Designing an antibody against an archaeal p24 family protein

The target is an archaeal protein of the Emp24/gp25L/p24 family, possibly a single domain of it. The site consists mostly of loops and strands, where aromatic side chains mix with charged ones. The binder is an antibody Fv.

Target sequence: MIKIRYDAESVEDFIRFRIYISGRSGPQDAKVSAVLNLRSGKEYVFMPDVTYPDINTAYPEKSINYLTHIGKGEYQFFFCPGDERPVKLRVLASVDDVVTDISFRLNQ

Starting antibody: VH: EVQLVESGGGLVQPGGSLRLSCAASGFKSLALWEHWVRQATGKGLEWVSGIEINGKTGYPDSVKGRFTISRENAKNSLYLQMNSLRAGDTAVYYCARITYSSKSRNYIREVWGQGTTVTVSS VL: DIQMTQSPSTLSASVGDRVTITCRASQSISNYLAWYQQKPGKAPKLLIYKASTLQSGVPSRFSGSGSGTEFTLTISSLQPDDFATYYCKQYYGLVTFGQGTKVEIK

A model of the two together, with the target as the first chain:
């Protein structure tokens, strides 16, 4: 059984999301993906770090839609909102093929 | 009014080490990308390292294992640690920073420094 | 690594000429291509990114086209300020530059 928490902080013109995964013994690594939804229905998918093994230098125009593993059970991504801020964060975390899928309502 | 200023260049012997710094000022957005690009006298541009907003780094084979890019966001500074230097590393080294130009994700801004010279010579 | 080949290496032109520079990639890079102008003793200046998007403050006589493996920078009517060396850059993978094209006064 794993628990999922998040933190969202404005950093300049971005929102920095941090996702924390814990199991019975504290911080727990997992295969983590995330989805942000806008009120309009527009959706942004953030892929697990393991699916982005080498730097992709197609920035700045390619999506920066990957989570970064920044510590045990800790994952991070950045989102640059335009006029429309996200209203929902969905997190999928997989440990030994067991998937936890949880959604959070976001403040404006 | 945005500006990048490189420093740390100089004369060094083969096998030596040098650390370049790039101080950023006037920026109001996080860097999507920060790069080091070098140019030997009379030659073309060569990318030597990059770091993206999430902290992932990249290097070409010519410098991989010898050069390390890093940054300190609190100091608005980018660094290049260069070890095991060779004569072929002699060049002007530029830093470059890429940001969104406004709140729109459709447009970018790219700023370059004026370069710092590294000379690797016996 | 993705190789970028520019042609020509050197181009002589007069003020008012239409100038075309070509860049070929060793594999498809979609539209992840930028063009730079560089004058002696100065840092490169971004002209065009995403193959055809003109950077703010760049004169409209500059335009870019292409996708996949073949890309073109066009200067519709060459001005005295445009004598410089031009580089293409791919950023689909690990960044590589073309070898440059020097545009000289005829």
């Amino acid at each position: 059984m794993i628990k999922i928490r998040y933190d969202a902080e404005s950093v300049e013109d971005f929102i920095r999301f941090r996702i924390y995964i814990s199991g019975r013994s504290g911080p727990q690594d997992a295969k983590v993906s995330a989805v942000l939804n806008l009120r309009s229905g527009k959706e942004y998918v953030f892929m697990p770090d393991v699916t982005y093994p080498d730097i992709n230098t197609a920035y700045p125009e390619k999506s920066i839609n990957y989570l970064t593993h920044i510590g045990k059970g800790e994952y991070q991504f950045f989102f640059c909102p335009g006029d429309e801020r996200p209203v929902k964060l969905r997190v999928l975390a997989s440990v030994d093929d067991v998937v936890t899928d949880i959604s959070f309502r976001l403040n404006q | 009014e945005v500006q990048l200023v490189e420093s740390g260049g100089g004369l060094v012997q083969p096998g030596g080490s040098l650390r370049l710094s790039c101080a950023a000022s006037g920026f109001k957005s996080l860097a999507l990308w920060e790069h080091w690009v070098r140019q030997a006298t009379g030659k073309g541009l060569e990318w030597v390292s990059g770091i993206e907003i999430n902290g992932k780094t990249g290097y070409p084979d010519s410098v991989k294992g010898r050069f390390t890019i890093s940054r300190e966001n609190a100091k608005n500074s980018l660094y290049l640690q260069m070890n095991s230097l060779r004569a072929g590393d002699t060049a002007v080294y530029y830093c470059a920073r890429i940001t969104y130009s406004s709140k729109s994700r459709n447009y970018i801004r790219e700023v370059w420094g004026q370069g710092t010279t590294v000379t690797v010579s016996s | 690594d993705i190789q970028m080949t520019q042609s020509p290496s050197t181009l002589s032109a007069s003020v008012g000429d239409r100038v075309t520079i070509t860049c070929r990639a060793s594999q498809s890079i979609s539209n992840y291509l930028a063009w730079y102008q560089q004058k002696p003793g100065k840092a490169p200046k971004l002209l065009i990114y995403k193959a055809s998007t003109l950077q703010s403050g760049v004169p409209s006589r500059f335009s870019g086209s292409g996708s996949g493996t073949e890309f073109t920078l066009t200067i519709s009517s060459l001005q005295p300020d445009d004598f410089a060396t031009y580089y293409c850059k791919q950023y689909y993978g690990l960044v590589t530059f073309g070898q440059g094209t020097k545009v000289e006064i005829k």

Every structure and outcome here is a computer's prediction, and none comes from an experiment. Antibody residues are marked HC (heavy chain) or LC (light chain), while unmarked residues belong to the target. Numbering runs sequentially along each chain rather than following an antibody scheme. Each design is made from, and compared with, the baseline, meaning the best design so far.

What happens with HC Ile53→Phe / LC Tyr32→Leu? Prediction: the modelled interaction gets much weaker. HC Ile53, in CDR-H2, sits against a hydrophobic patch of Phe14, Ile64 and Phe78, while LC Tyr32, in CDR-L1, lies along Ala58, Glu61 and Lys62. The mutant yields no reliable pose. A ring may crowd the first site, or leucine may cover too little of the second, but the effects cannot be separated.

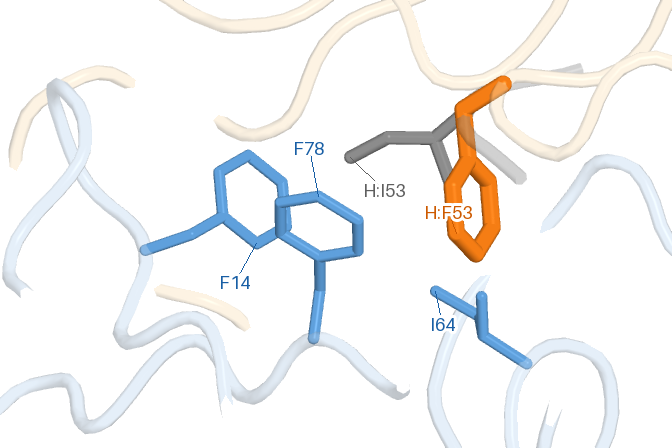
HC Ile53→Phe beside Phe14, Ile64 and Phe78, with the old side chain gray, the new one orange and target residues blue. Here and below, any dashes link polar atoms that lie close in one sampled model; the text counts only contacts that most of the models share.

How does HC Arg105→Trp fare in CDR-H3? Prediction: this is a far poorer predicted binder. The arginine rests on Cys80 and hydrogen-bonds to its backbone. With tryptophan, the antibody cannot be placed with confidence. A rigid ring may be unable to reproduce the reach of arginine's flexible, polar side chain.

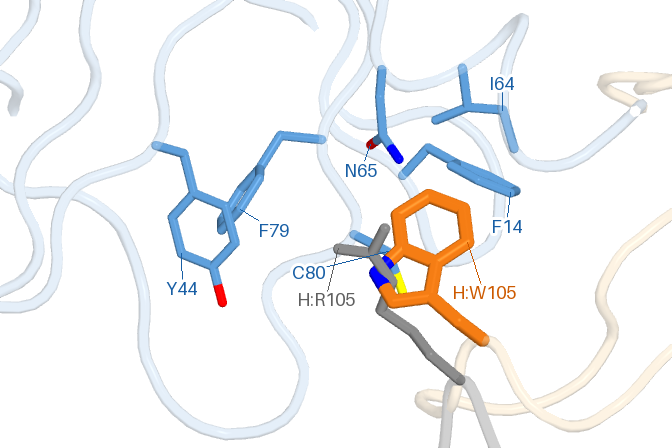
HC Arg105→Trp with Tyr44, Phe79 and Cys80 among the surrounding residues.

What does HC Glu52→Asp do in CDR-H2? Prediction: the modelled interaction gets stronger. Glutamate leans on Ile55, whereas aspartate, one carbon shorter, hydrogen-bonds to Tyr66. The shorter chain probably sets its carboxylate at a better distance from the tyrosine. In CDR-H1, HC Ser29 and the HC Leu30 backbone also gain hydrogen bonds to Glu12. This design becomes the baseline.

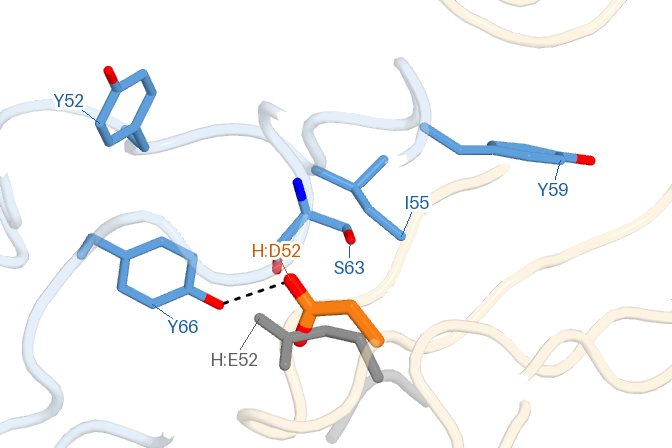
HC Glu52→Asp near Ile55 and Tyr66.

What about HC Tyr100→Pro in CDR-H3? Prediction: the result is a better predicted binder. Tyrosine spreads across Phe14, Pro60, Ile64 and Cys80, and proline keeps only Phe14 and Cys80. HC Asp52 now also touches Ile55. Contacts alone hardly explain the gain, though proline's constrained backbone may steady the loop. The mutation is carried forward.

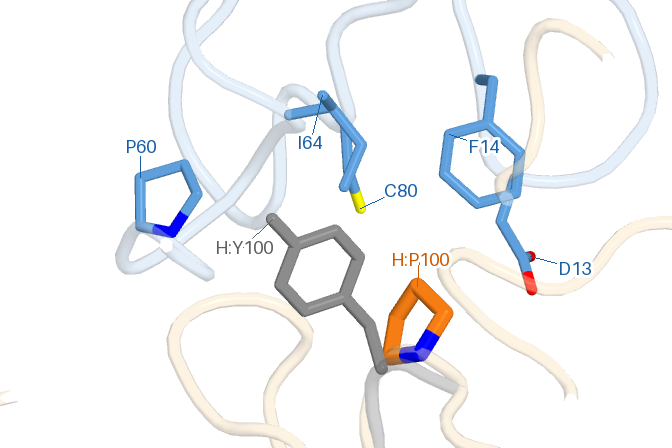
HC Tyr100→Pro amid Phe14, Pro60, Ile64 and Cys80.

Where does HC Asp52→Asn lead? Prediction: the modelled interaction weakens. Aspartate nestles against Ile55 and Ile64 while bonding to Tyr66, but asparagine holds no lasting contact. Nearby HC Lys56 also slips off Ile55 and Tyr66. Taken with the glutamate result, this suggests that the position needs both short length and negative charge. Aspartate stays.

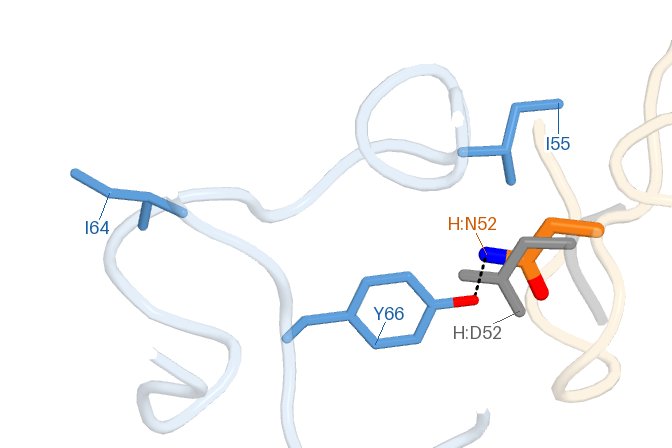
HC Asp52→Asn beside Ile55, Ile64 and Tyr66.

How does HC Arg105→Trp behave on the current baseline? Prediction: it makes a poorer predicted binder. Here arginine only grazes Cys80 and Gly82, while tryptophan settles against Tyr44, Phe79 and Cys80. The added packing brings no benefit, and the contacts do not show why. Arginine is preferred in both backgrounds, perhaps for its flexibility or charge.

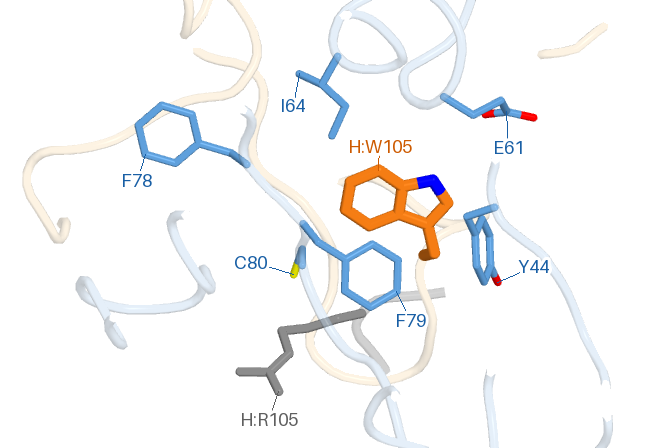
HC Arg105→Trp near Tyr44, Phe79 and Cys80, with the old binder overlaid on the new pose.

What comes of HC Lys28→Ser / HC Thr57→Ile / LC Tyr32→Arg? Prediction: the modelled interaction becomes far weaker. HC Ser28 hydrogen-bonds to Glu12 but gives up lysine's salt bridge to Asp13. HC Ile57 only brushes Asp54 and Ile55, losing threonine's backbone hydrogen bond to Ile55. LC Arg32 leaves Ala58 and brings a positive charge close to the equally positive Lys62. Any of these could contribute, and none is kept.

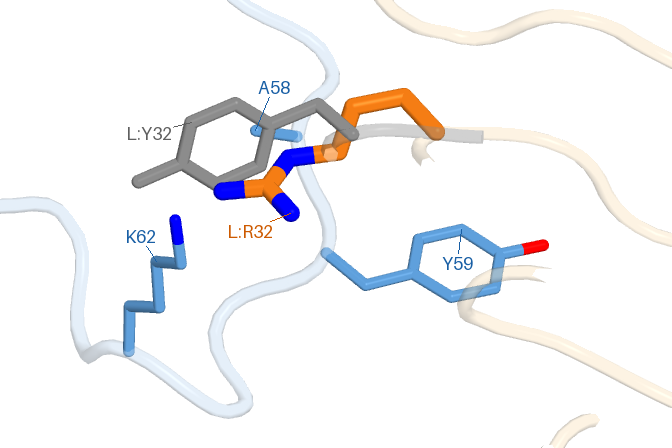
LC Tyr32→Arg beside Ala58, Tyr59 and Lys62.

What is the effect of HC Leu30→Met in CDR-H1? Prediction: the design is a poorer predicted binder. Methionine retains leucine's contacts with Val11, Phe14 and Phe78 and the backbone bond to Glu12, but no longer packs against Glu12. HC Lys28 loses its Asp13 salt bridge as well. Branched leucine may seat this loop more firmly than flexible methionine, and it stays.

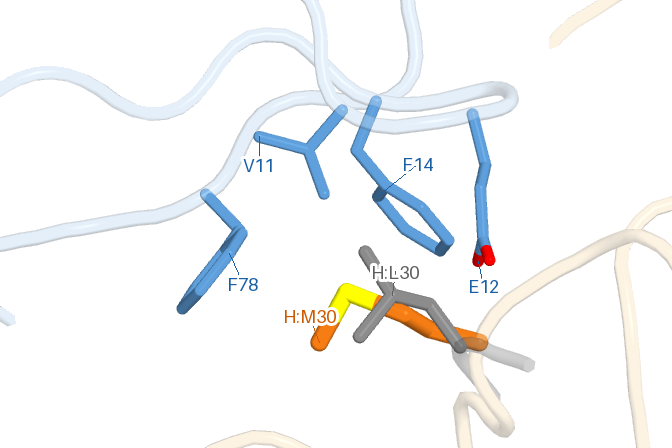
HC Leu30→Met among Val11, Glu12, Phe14 and Phe78.

And HC Lys56→Gln in CDR-H2? Prediction: the modelled interaction weakens sharply. Lysine lays its long chain over Ile55 and Tyr66 and forms a salt bridge with Asp49. Shorter, neutral glutamine touches Thr68 instead, and the HC Lys28 bridge to Asp13 disappears too. Both reach and positive charge appear to matter, so lysine remains.

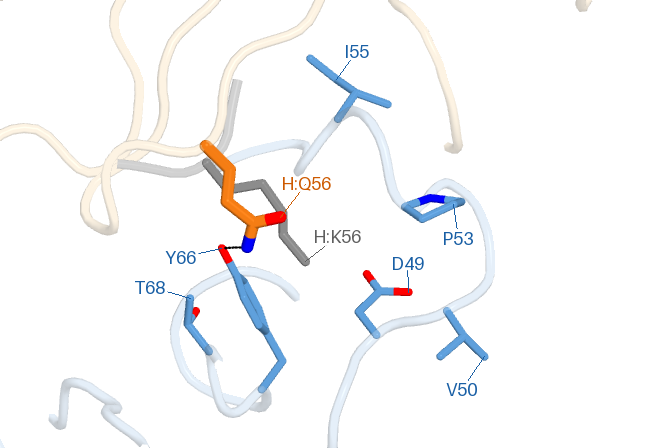
HC Lys56→Gln with Asp49, Ile55, Tyr66 and Thr68.

What follows from HC Asn106→Tyr / LC Tyr92→Asp? Prediction: the pair gives a better predicted binder. In CDR-H3, HC Asn106 hydrogen-bonds to Lys62, whereas the larger tyrosine reaches Tyr44 for a hydrogen bond and rests on Pro60. In CDR-L3, LC Tyr92 only skims Asn56 and Thr57, and the new aspartate forms a salt bridge with Lys62. That lysine thus trades a neutral partner for an oppositely charged one. Either mutation or both may supply the gain, and both enter the baseline.

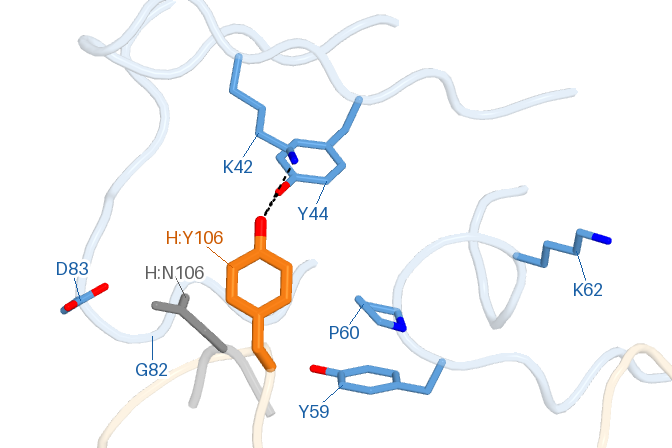
HC Asn106→Tyr near Lys42, Tyr44, Pro60 and Lys62.

How does LC Tyr91→Trp turn out in CDR-L3? Prediction: the modelled interaction gets weaker. The tyrosine lies against Thr57 and Ala58, and its backbone hydrogen-bonds to both. Tryptophan touches Thr57 and Tyr59 but loses those bonds, while HC Trp33 parts from Tyr59 and Ser63. The bulkier ring probably disturbs the close fit along this target loop. Tyrosine is retained.

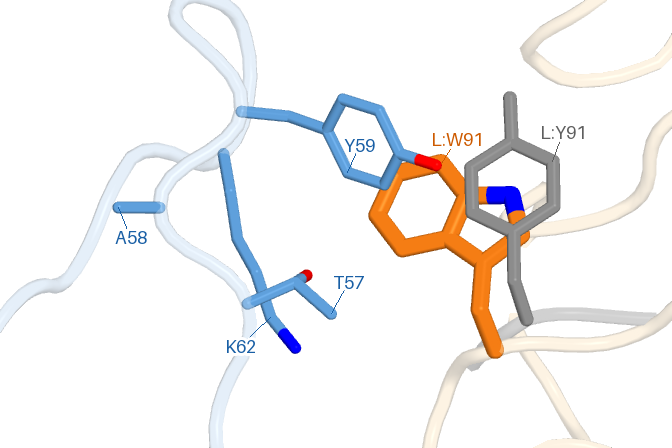
LC Tyr91→Trp beside Thr57, Ala58 and Tyr59.

What does HC Ser29→Tyr bring to CDR-H1? Prediction: the modelled interaction is about as strong as before. The backbone bond to Glu12 survives, and ring packing on Glu12 replaces serine's side-chain hydrogen bond. Elsewhere, the HC Lys56 salt bridge to Asp49 drops out. The position may be tolerant because it binds partly through its backbone. The baseline is unchanged.

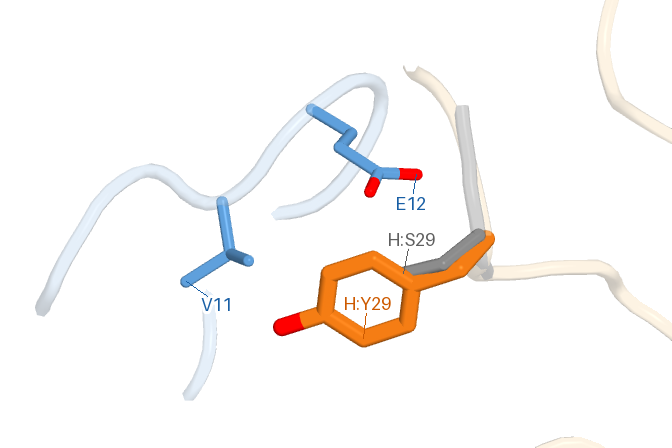
HC Ser29→Tyr next to Val11 and Glu12.

What happens with HC Ala31→Gly in the same loop? Prediction: this is a much poorer predicted binder. Alanine makes only a glancing contact with Phe14, and glycine has no consistent partner. So small a direct loss hardly explains the result. Glycine may loosen CDR-H1, since HC Lys28 loses its hold on Glu12 and Asp13, and HC Ser29 its side-chain bond to Glu12. Alanine stays.

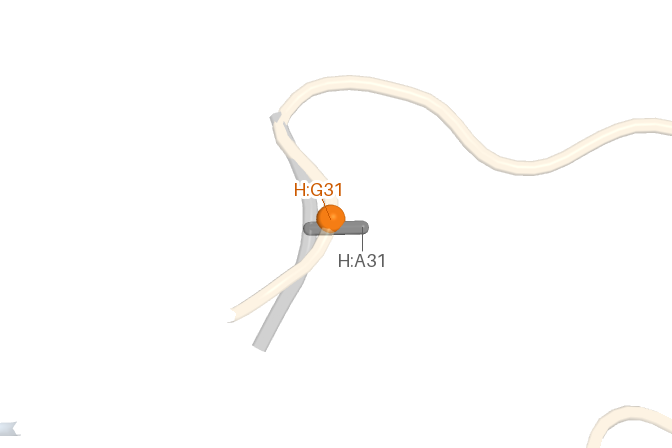
HC Ala31→Gly, with no target residue close enough to be drawn.

What about HC Ala31→Gly / HC Trp33→Ile? Prediction: the modelled interaction weakens. HC Gly31 again lacks steady contact, and the HC Lys28 salt bridge again goes. HC Trp33 spans Thr57, Tyr59 and Ser63, of which the smaller isoleucine reaches only Thr57. Yet the setback is milder than with glycine alone, which the contacts leave unexplained, so it cannot be pinned on losing tryptophan. Neither mutation is kept.

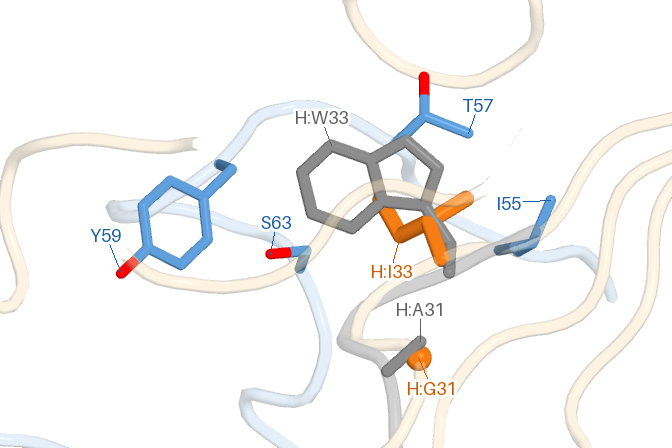
HC Ala31→Gly / HC Trp33→Ile, shown with Ile55, Thr57, Tyr59 and Ser63.

How does HC Ser29→Tyr / HC Asn54→Gln / HC Ile98→Thr fare? Prediction: the modelled interaction strengthens. In CDR-H2, HC Asn54 simply rests on Tyr66. The longer glutamine keeps that contact, reaches Phe78, and hydrogen-bonds to Thr68 and the Tyr66 backbone. HC Tyr29 keeps the backbone bond to Glu12, and HC position 98 has no lasting target contact before or after. Glutamine is a plausible contributor, as the tyrosine alone makes little difference, but its effect is not isolated. All three mutations are kept.

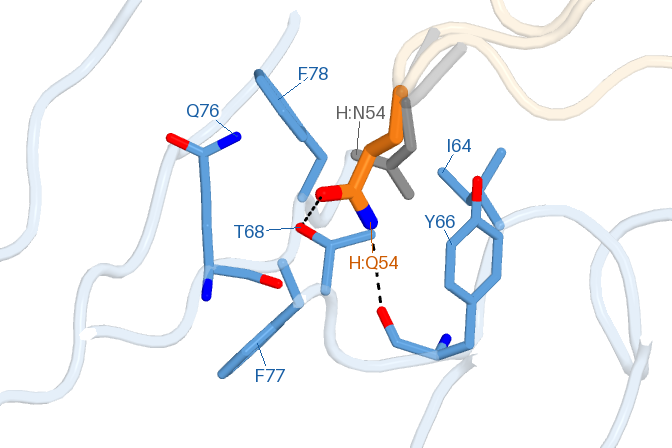
HC Asn54→Gln beside Tyr66, Thr68 and Phe78.

This last design is the best overall, a far better predicted binder than the starting antibody, with a confidently modelled interface. It carries HC Ser29→Tyr / HC Glu52→Asp / HC Asn54→Gln / HC Ile98→Thr / HC Tyr100→Pro / HC Asn106→Tyr / LC Tyr92→Asp.

Final antibody: VH: EVQLVESGGGLVQPGGSLRLSCAASGFKYLALWEHWVRQATGKGLEWVSGIDIQGKTGYPDSVKGRFTISRENAKNSLYLQMNSLRAGDTAVYYCARTTPSSKSRYYIREVWGQGTTVTVSS VL: DIQMTQSPSTLSASVGDRVTITCRASQSISNYLAWYQQKPGKAPKLLIYKASTLQSGVPSRFSGSGSGTEFTLTISSLQPDDFATYYCKQYDGLVTFGQGTKVEIK

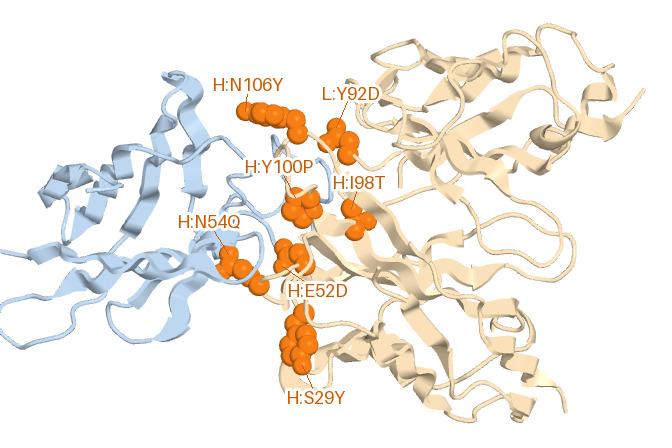
The final complex, with the target pale blue, the antibody pale orange and side chains that differ from the start as orange spheres.

For this target, the predictions favor compact nonpolar side chains around Phe14: leucine at HC 30, proline at HC 100 and, on less direct evidence, isoleucine at HC 53. Around Tyr66 they favor a short acid at HC 52 and a lysine at HC 56 that can reach Asp49, with glutamine at HC 54 as part of a successful combination.

Along the target loop from Thr57 to Lys62, the preferred design places tyrosine at LC 91 and LC 32 and tryptophan at HC 33. It also pairs opposite charges: LC Asp92 with Lys62, LC Lys50 with Glu61 and, across the site, HC Lys28 with Asp13. HC Arg105 and HC Tyr106 supply long side chains that hydrogen-bond around Tyr44.

The predictions argue against tryptophan at HC 105 or LC 91, methionine at HC 30, glycine at HC 31, neutral amides at HC 52 or HC 56, and probably a positive charge beside Lys62. Overall, they favor well-placed polar groups and side chains that seem to hold the loops in shape over extra bulk.